The target is the flagellar protein FliT from Burkholderia.

Target sequence: MNERPLRSECDEFSAAYEAGITSVCRRYDDQTPEVTLASESARLDVLAAVLRRDSMAAPGAARMSDDERAIMLEILADTASVVRRLAQLNEAYVTRLQSRDSARPPQL

Starting nanobody, numbered sequentially along its chain: EVQLVESGGGLVQPGGSLRLSCAASGFTFSDFFMYWVRQAPGKGLEWVSEISPKSGDTKYPDSVKGRFTISRDNAKNTLYLQMNSLRPEDTAVYYCAKDNPYVLGPSLDYRGQGTLVTVSS

All structures and outcomes described here are computed predictions, and none has been tested experimentally.

## Candidate 1: G26R and E50L

Two binder residues change together. G26, in CDR1, only grazes the target's D30, and E50, in CDR2, is just within reach of the target's S102. If G26R and E50L were made, binding is predicted to improve.

R26 still only grazes D30, while L50 rests against the target's A103. That small hydrophobic contact could help, as could a positive charge near an aspartate, but this pair cannot tell us which substitution matters. Both enter the parent sequence, the best design so far, from which each new candidate is made and against which it is judged.

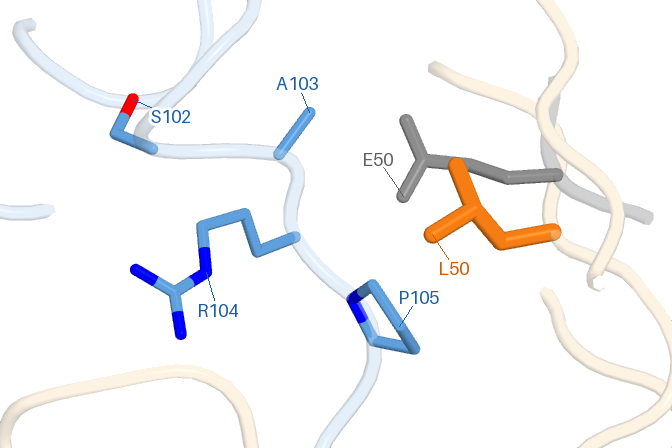
E50L is shown with the old side chain in gray, the new one in orange, and target residues S102, A103, R104 and P105 in blue. The close-ups each come from a single predicted structure, whose polar contacts are dashed; the text goes by what most predictions agree on, which may be fewer bonds.

## Candidate 2: L108V

The binder's L108, in CDR3, lies against the target's P106 and L108 and shares a backbone hydrogen bond with its E9. Compared with the parent sequence, the predicted binding outcome for L108V is a gain.

Of those partners, valine keeps only P106, so the contacts do not explain the improvement. A shorter, beta-branched side chain may simply fit more easily beside the target's C-terminal tail. L108V is carried forward.

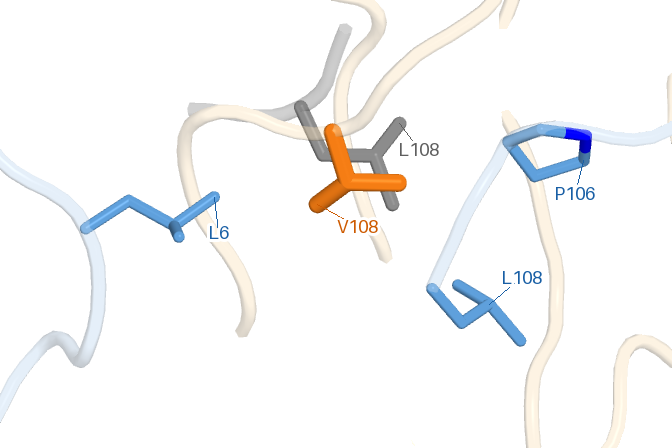
L108V is shown beside the target's L6, P106 and L108.

## Candidate 3: D99S

D99, in the binder's CDR3, forms a salt bridge with R96 on a target helix. D99S leaves the nanobody a far weaker binder in the prediction.

The variant cannot be placed on the target with confidence, so there are no new contacts to inspect. Serine is small and polar but uncharged, and losing the charge that pairs with R96 is the likely cause. The parent sequence keeps D99.

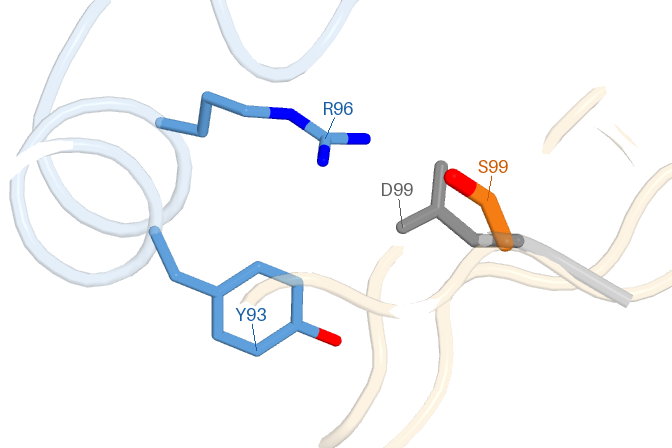
D99S is laid onto the parent's pose, beside target residues Y93 and R96.

## Candidate 4: T28K

The binder's T28, in CDR1, makes a backbone-to-backbone hydrogen bond with the target's D30. T28K seems to leave predicted affinity about intact.

Lysine makes only glancing contact with D30. Placing a positive charge near an acidic residue does not guarantee a salt bridge, and this side chain probably contributes little either way. The substitution is not kept.

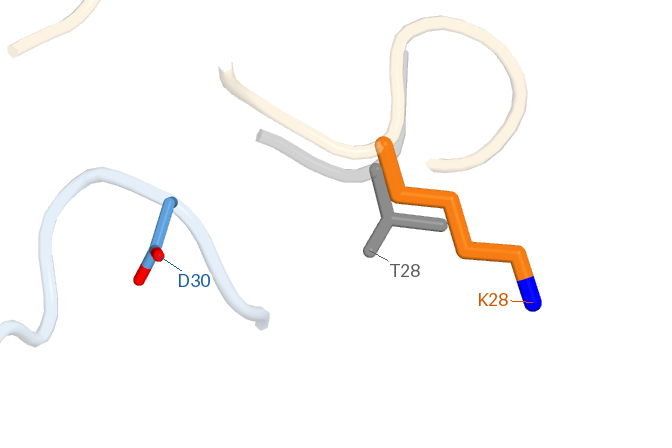
T28K is shown next to the target's D30.

## Candidate 5: Y102F

Y102, in the binder's CDR3, nestles among the target's Y28, Q31, P33, T36, L86 and L89. It also hydrogen-bonds to T36 and to the backbone of the target's Y28, Q31 and T32. With Y102F, the binder is expected to bind the target far less avidly.

No reliable bound arrangement emerges. Phenylalanine differs from tyrosine only by the missing hydroxyl, which suggests that this group's hydrogen bonds are central. Polar groups enclosed in an interface are costly to leave without partners. Y102 stays.

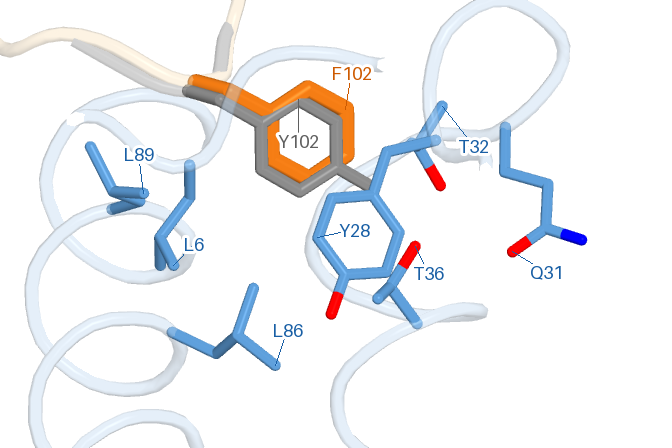
Y102F is shown among target residues including Y28, Q31, T32, T36, L86 and L89.

## Candidate 6: Y102L

The same binder tyrosine, with its hydrogen bonds and its packing between the target's Y28 loop and nearby helices, now becomes leucine. Here Y102L sharply lowers predicted binding.

Again the complex is too uncertain to interpret. Leucine lacks both the hydroxyl and the flat ring. Together with the phenylalanine result, this implies that hydrophobic bulk alone does not satisfy the site. The parent sequence is unchanged.

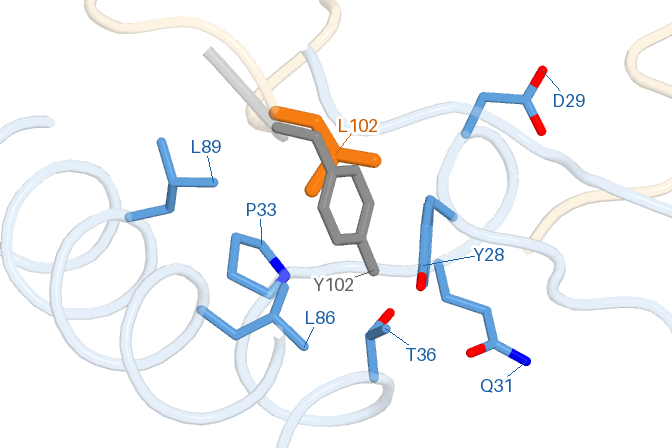
Y102L is shown with target residues including Y28, Q31, P33, T36, L86 and L89.

## Candidate 7: F33E

The binder's F33, in CDR1, presses against the target's Y93, R96, L97 and S102, and its backbone hydrogen-bonds to Y93. If F33E were made, binding would be expected to suffer severely.

The variant has no dependable placement on the target. Glutamate might look like a partner for R96, but the binder's D99 already pairs with that arginine. The substitution probably strips away a broad nonpolar surface and puts a charge beside Y93 and L97. F33 is retained.

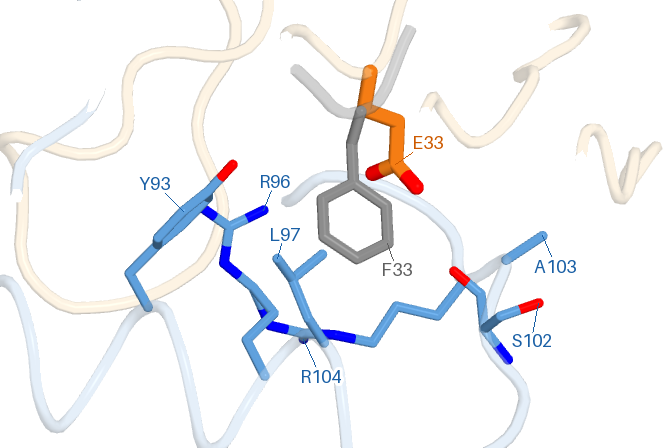
F33E is shown facing target residues including Y93, R96, L97 and S102.

## Candidate 8: K59W

K59, in the binder's CDR2, leans on the target's A103. Relative to the parent sequence, the computed binding outcome for K59W is a large loss.

With no trustworthy structure for this variant, the reason is uncertain. Lysine is slender and flexible, whereas tryptophan's rigid double ring may crowd the target loop around A103. The substitution is set aside.

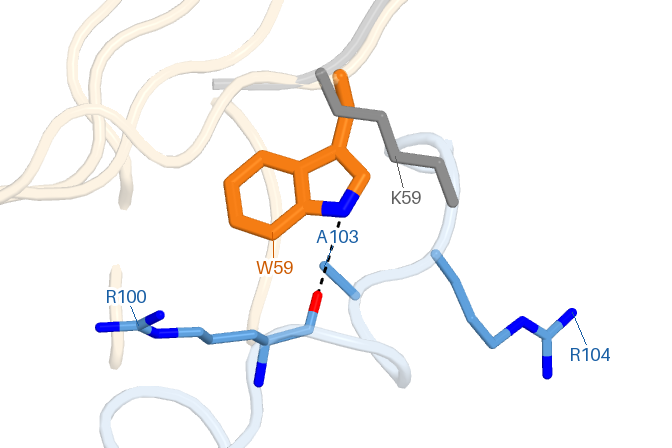
K59W is shown near the target's R100, A103 and R104.

## Candidate 9: L50F and D99L

The binder's L50 contacts the target's A103, and its D99 makes the salt bridge to the target's R96. Together, L50F and D99L leave the nanobody a much weaker predicted binder.

The bound geometry is unresolved. Leucine cannot replace aspartate's charge, and phenylalanine adds bulk at position 50, but this candidate alone cannot divide the blame. Neither substitution is kept.

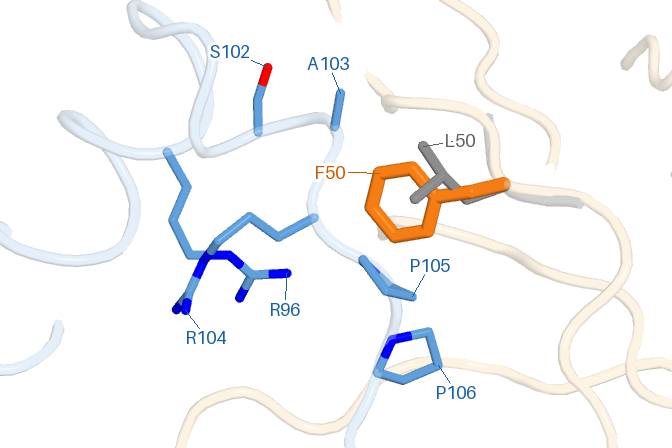
L50F is laid onto the parent's pose, near target residues R96 and S102 through P106.

## Candidate 10: D99L

This time only the binder's D99, the partner of the target's R96, changes. D99L seems to diminish predicted affinity greatly.

Once more, no convincing complex forms in the model. D99L is therefore sufficient for a loss like the previous one, and the effect of L50F remains unknown. Since polar serine and nonpolar leucine both fail here, the negative charge is probably what counts. D99 remains.

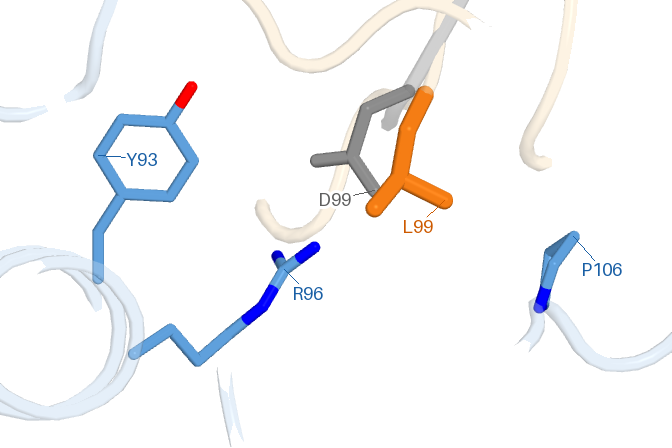
D99L is laid onto the parent's pose, with the target's Y93, R96 and P106.

## Candidate 11: S107L

S107, in the binder's CDR3, only brushes the target's P106 and Q107. With S107L, the prediction is that the binder may well hold the target much less avidly.

Leucine now packs against the target's E9, but other contacts disappear. The binder's F33 and Y35 lose their hydrogen bonds to the target's Y93 and R96, respectively, and the binder's P106 comes away from the target's P106. The larger side chain appears to disturb the surrounding fit, so a lightly engaged position is not necessarily free space. S107 stays.

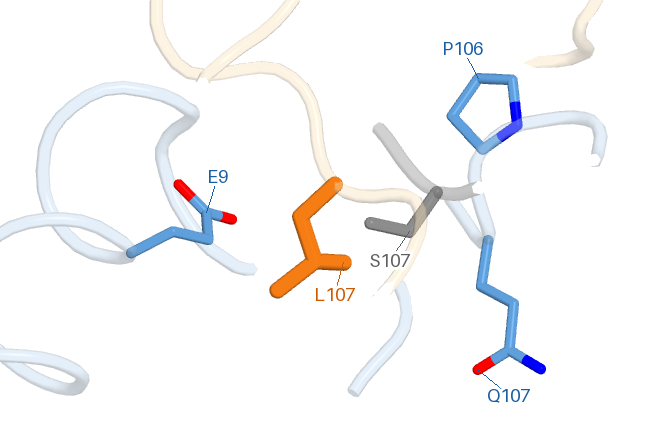
S107L is shown with the target's E9, P106 and Q107.

## Candidate 12: L50E

The binder's L50, which sits against the target's A103, returns to the starting glutamate. Here L50E keeps predicted binding roughly steady.

Glutamate just reaches the target's R104, and the binder's V108 gains a backbone hydrogen bond with the target's Q107. Position 50 apparently accepts either residue. This hints that G26R contributed to the first candidate's gain, although position 108 has changed since then and G26R has not been tested alone. The parent sequence keeps L50.

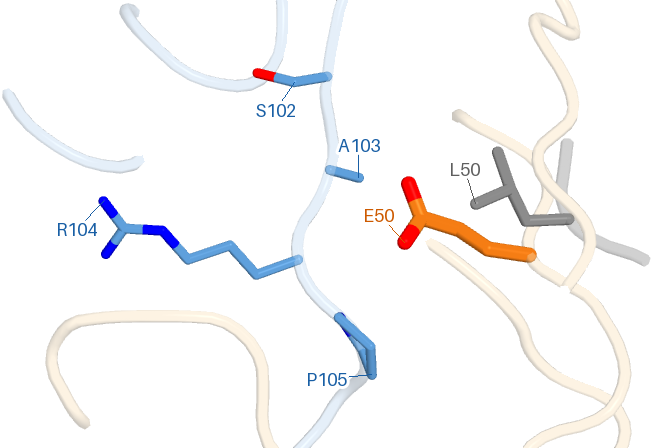
L50E is shown beside target residues S102 through P105.

## Candidate 13: P101M

P101, in the binder's CDR3, touches the target's P33 and Y93. If P101M were made, modelled binding would probably be compromised.

Methionine keeps both partners and adds the target's T32, but the binder's F32 loses its own contact with T32. The longer side chain may displace its neighbor, and removing proline's rigid ring may loosen the loop just before the binder's Y102. P101 is retained.

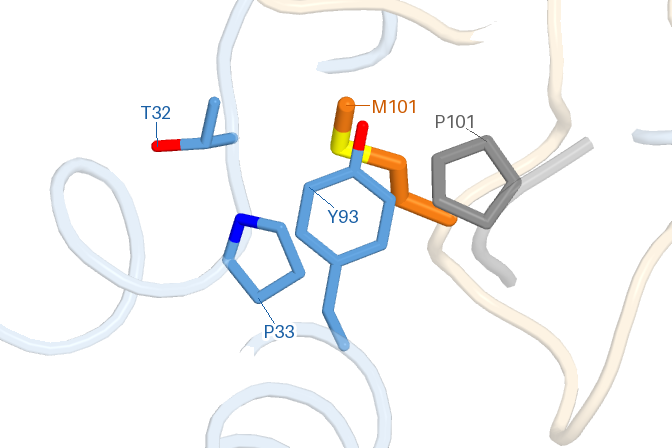
P101M is shown with the target's T32, P33 and Y93.

## Candidate 14: D109F

The binder's D109, in CDR3, has only marginal contact with the target's R7 and D29. Against the parent sequence, the predicted binding outcome for D109F is a loss.

Phenylalanine gathers the target's L6, P106 and L108 around it, and the binder shifts position. The binder's R111 picks up the target's L6, while the binder's P106 gains the target's Q107 but leaves its R96, R104 and P106. The new hydrophobic cluster seems to come at the expense of a better overall fit. The substitution is dropped.

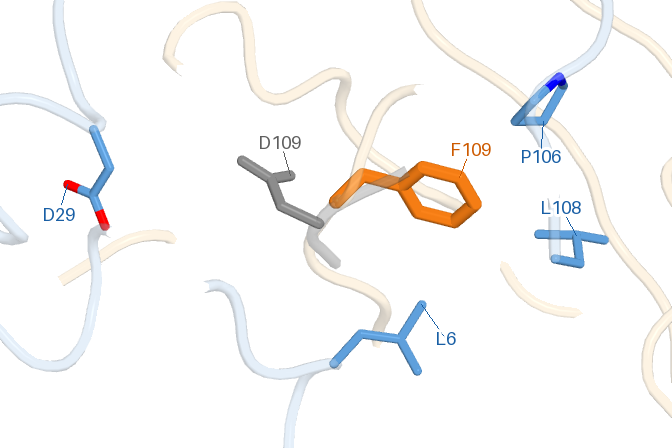
D109F is shown among the target's L6, D29, P106 and L108.

## Candidate 15: S52N

S52, in the binder's CDR2, has no consistent contact with the target. S52N leaves the nanobody a stronger binder in the model.

Asparagine hydrogen-bonds to the backbone of the target's L97, and the binder's K54 now packs against that same leucine. The amide reaches farther than serine's hydroxyl, which probably lets it engage the backbone near the end of the helix without much added bulk. S52N joins the parent sequence.

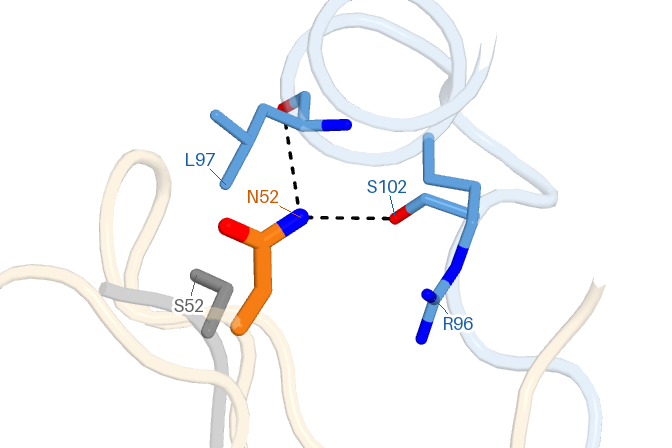
S52N is shown beside the target's R96, L97 and S102.

## Candidate 16: K98H

K98, at the base of the binder's CDR3, hydrogen-bonds to the backbone of the target's D29. K98H seems to cut computed affinity steeply.

Histidine scarcely reaches D29. The binder's Y110 also loses its hydrogen bond and packing with D29, and the binder's P106 loses its backbone hydrogen bond to the target's Q107. Shorter and mostly uncharged, histidine probably cannot hold this acidic loop in place as lysine does. K98 stays.

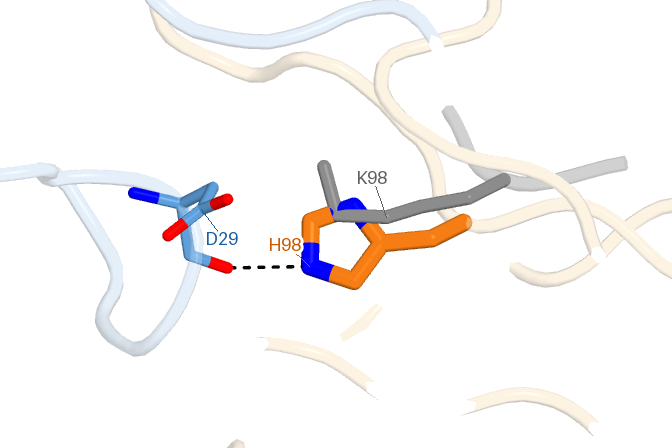
K98H is shown next to the target's D29.

## Candidate 17: K59T

The binder's K59, still resting on the target's A103, now becomes threonine. With K59T, the binder is predicted to bind the target much as before.

Threonine preserves the A103 contact, and the binder's Y110 gains a hydrogen bond to the target's R7. Lysine's charge thus looks dispensable, which points to size or shape as tryptophan's problem. With no clear gain, the parent sequence keeps K59.

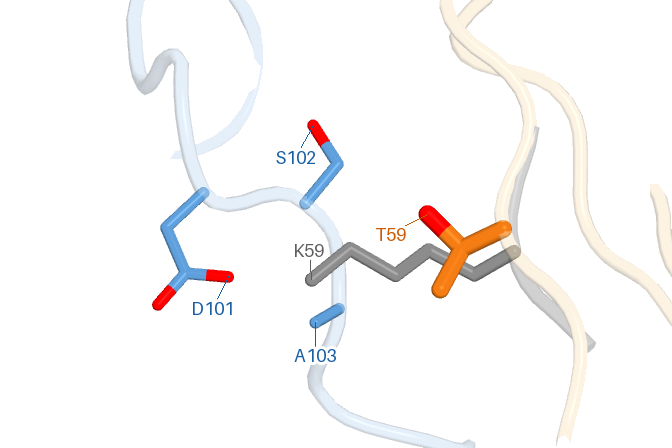
K59T is shown near the target's D101, S102 and A103.

## The resulting design

The best design overall is candidate 15, which carries G26R, E50L, S52N and L108V. Its predicted binding is far better than that of the starting nanobody, though confidence in its modelled interface is only moderate.

Final sequence: EVQLVESGGGLVQPGGSLRLSCAASRFTFSDFFMYWVRQAPGKGLEWVSLINPKSGDTKYPDSVKGRFTISRDNAKNTLYLQMNSLRPEDTAVYYCAKDNPYVLGPSVDYRGQGTLVTVSS

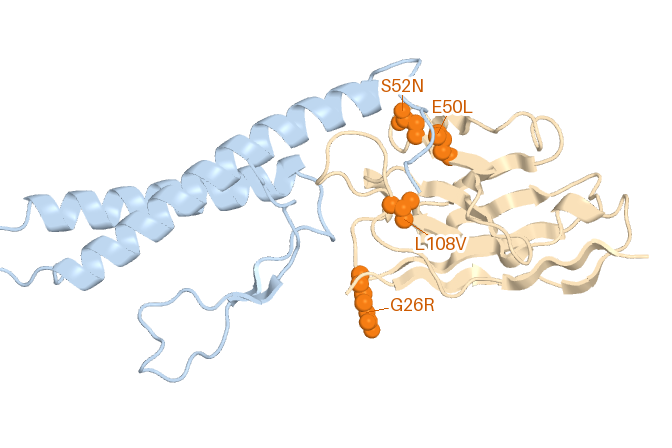
The whole final complex is shown with the target in pale blue, the binder in pale orange, and the side chains that differ from the start as orange spheres.

## What this target wants

The predictions favor a binder that holds both the FliT helix bearing Y93, R96 and L97 and the FliT stretch from Y28 to T36. On the helix side, they favor an aromatic ring at binder position 33, a negative charge at 99 to meet R96, and asparagine at 52 to reach the L97 backbone. On the other side, they favor tyrosine, with its hydroxyl, at binder position 102, proline at 101, and lysine at 98 to reach the target's D29 backbone.

Around this core, modest size is generally preferred. Valine outperforms leucine at binder position 108, while position 28 accepts threonine or lysine, 50 leucine or glutamate, and 59 lysine or threonine. The predictions argue against removing the core's polar partners, putting a negative charge at 33, or placing bulky hydrophobic residues at 59, 107 or 109, where even a new contact can cost established ones.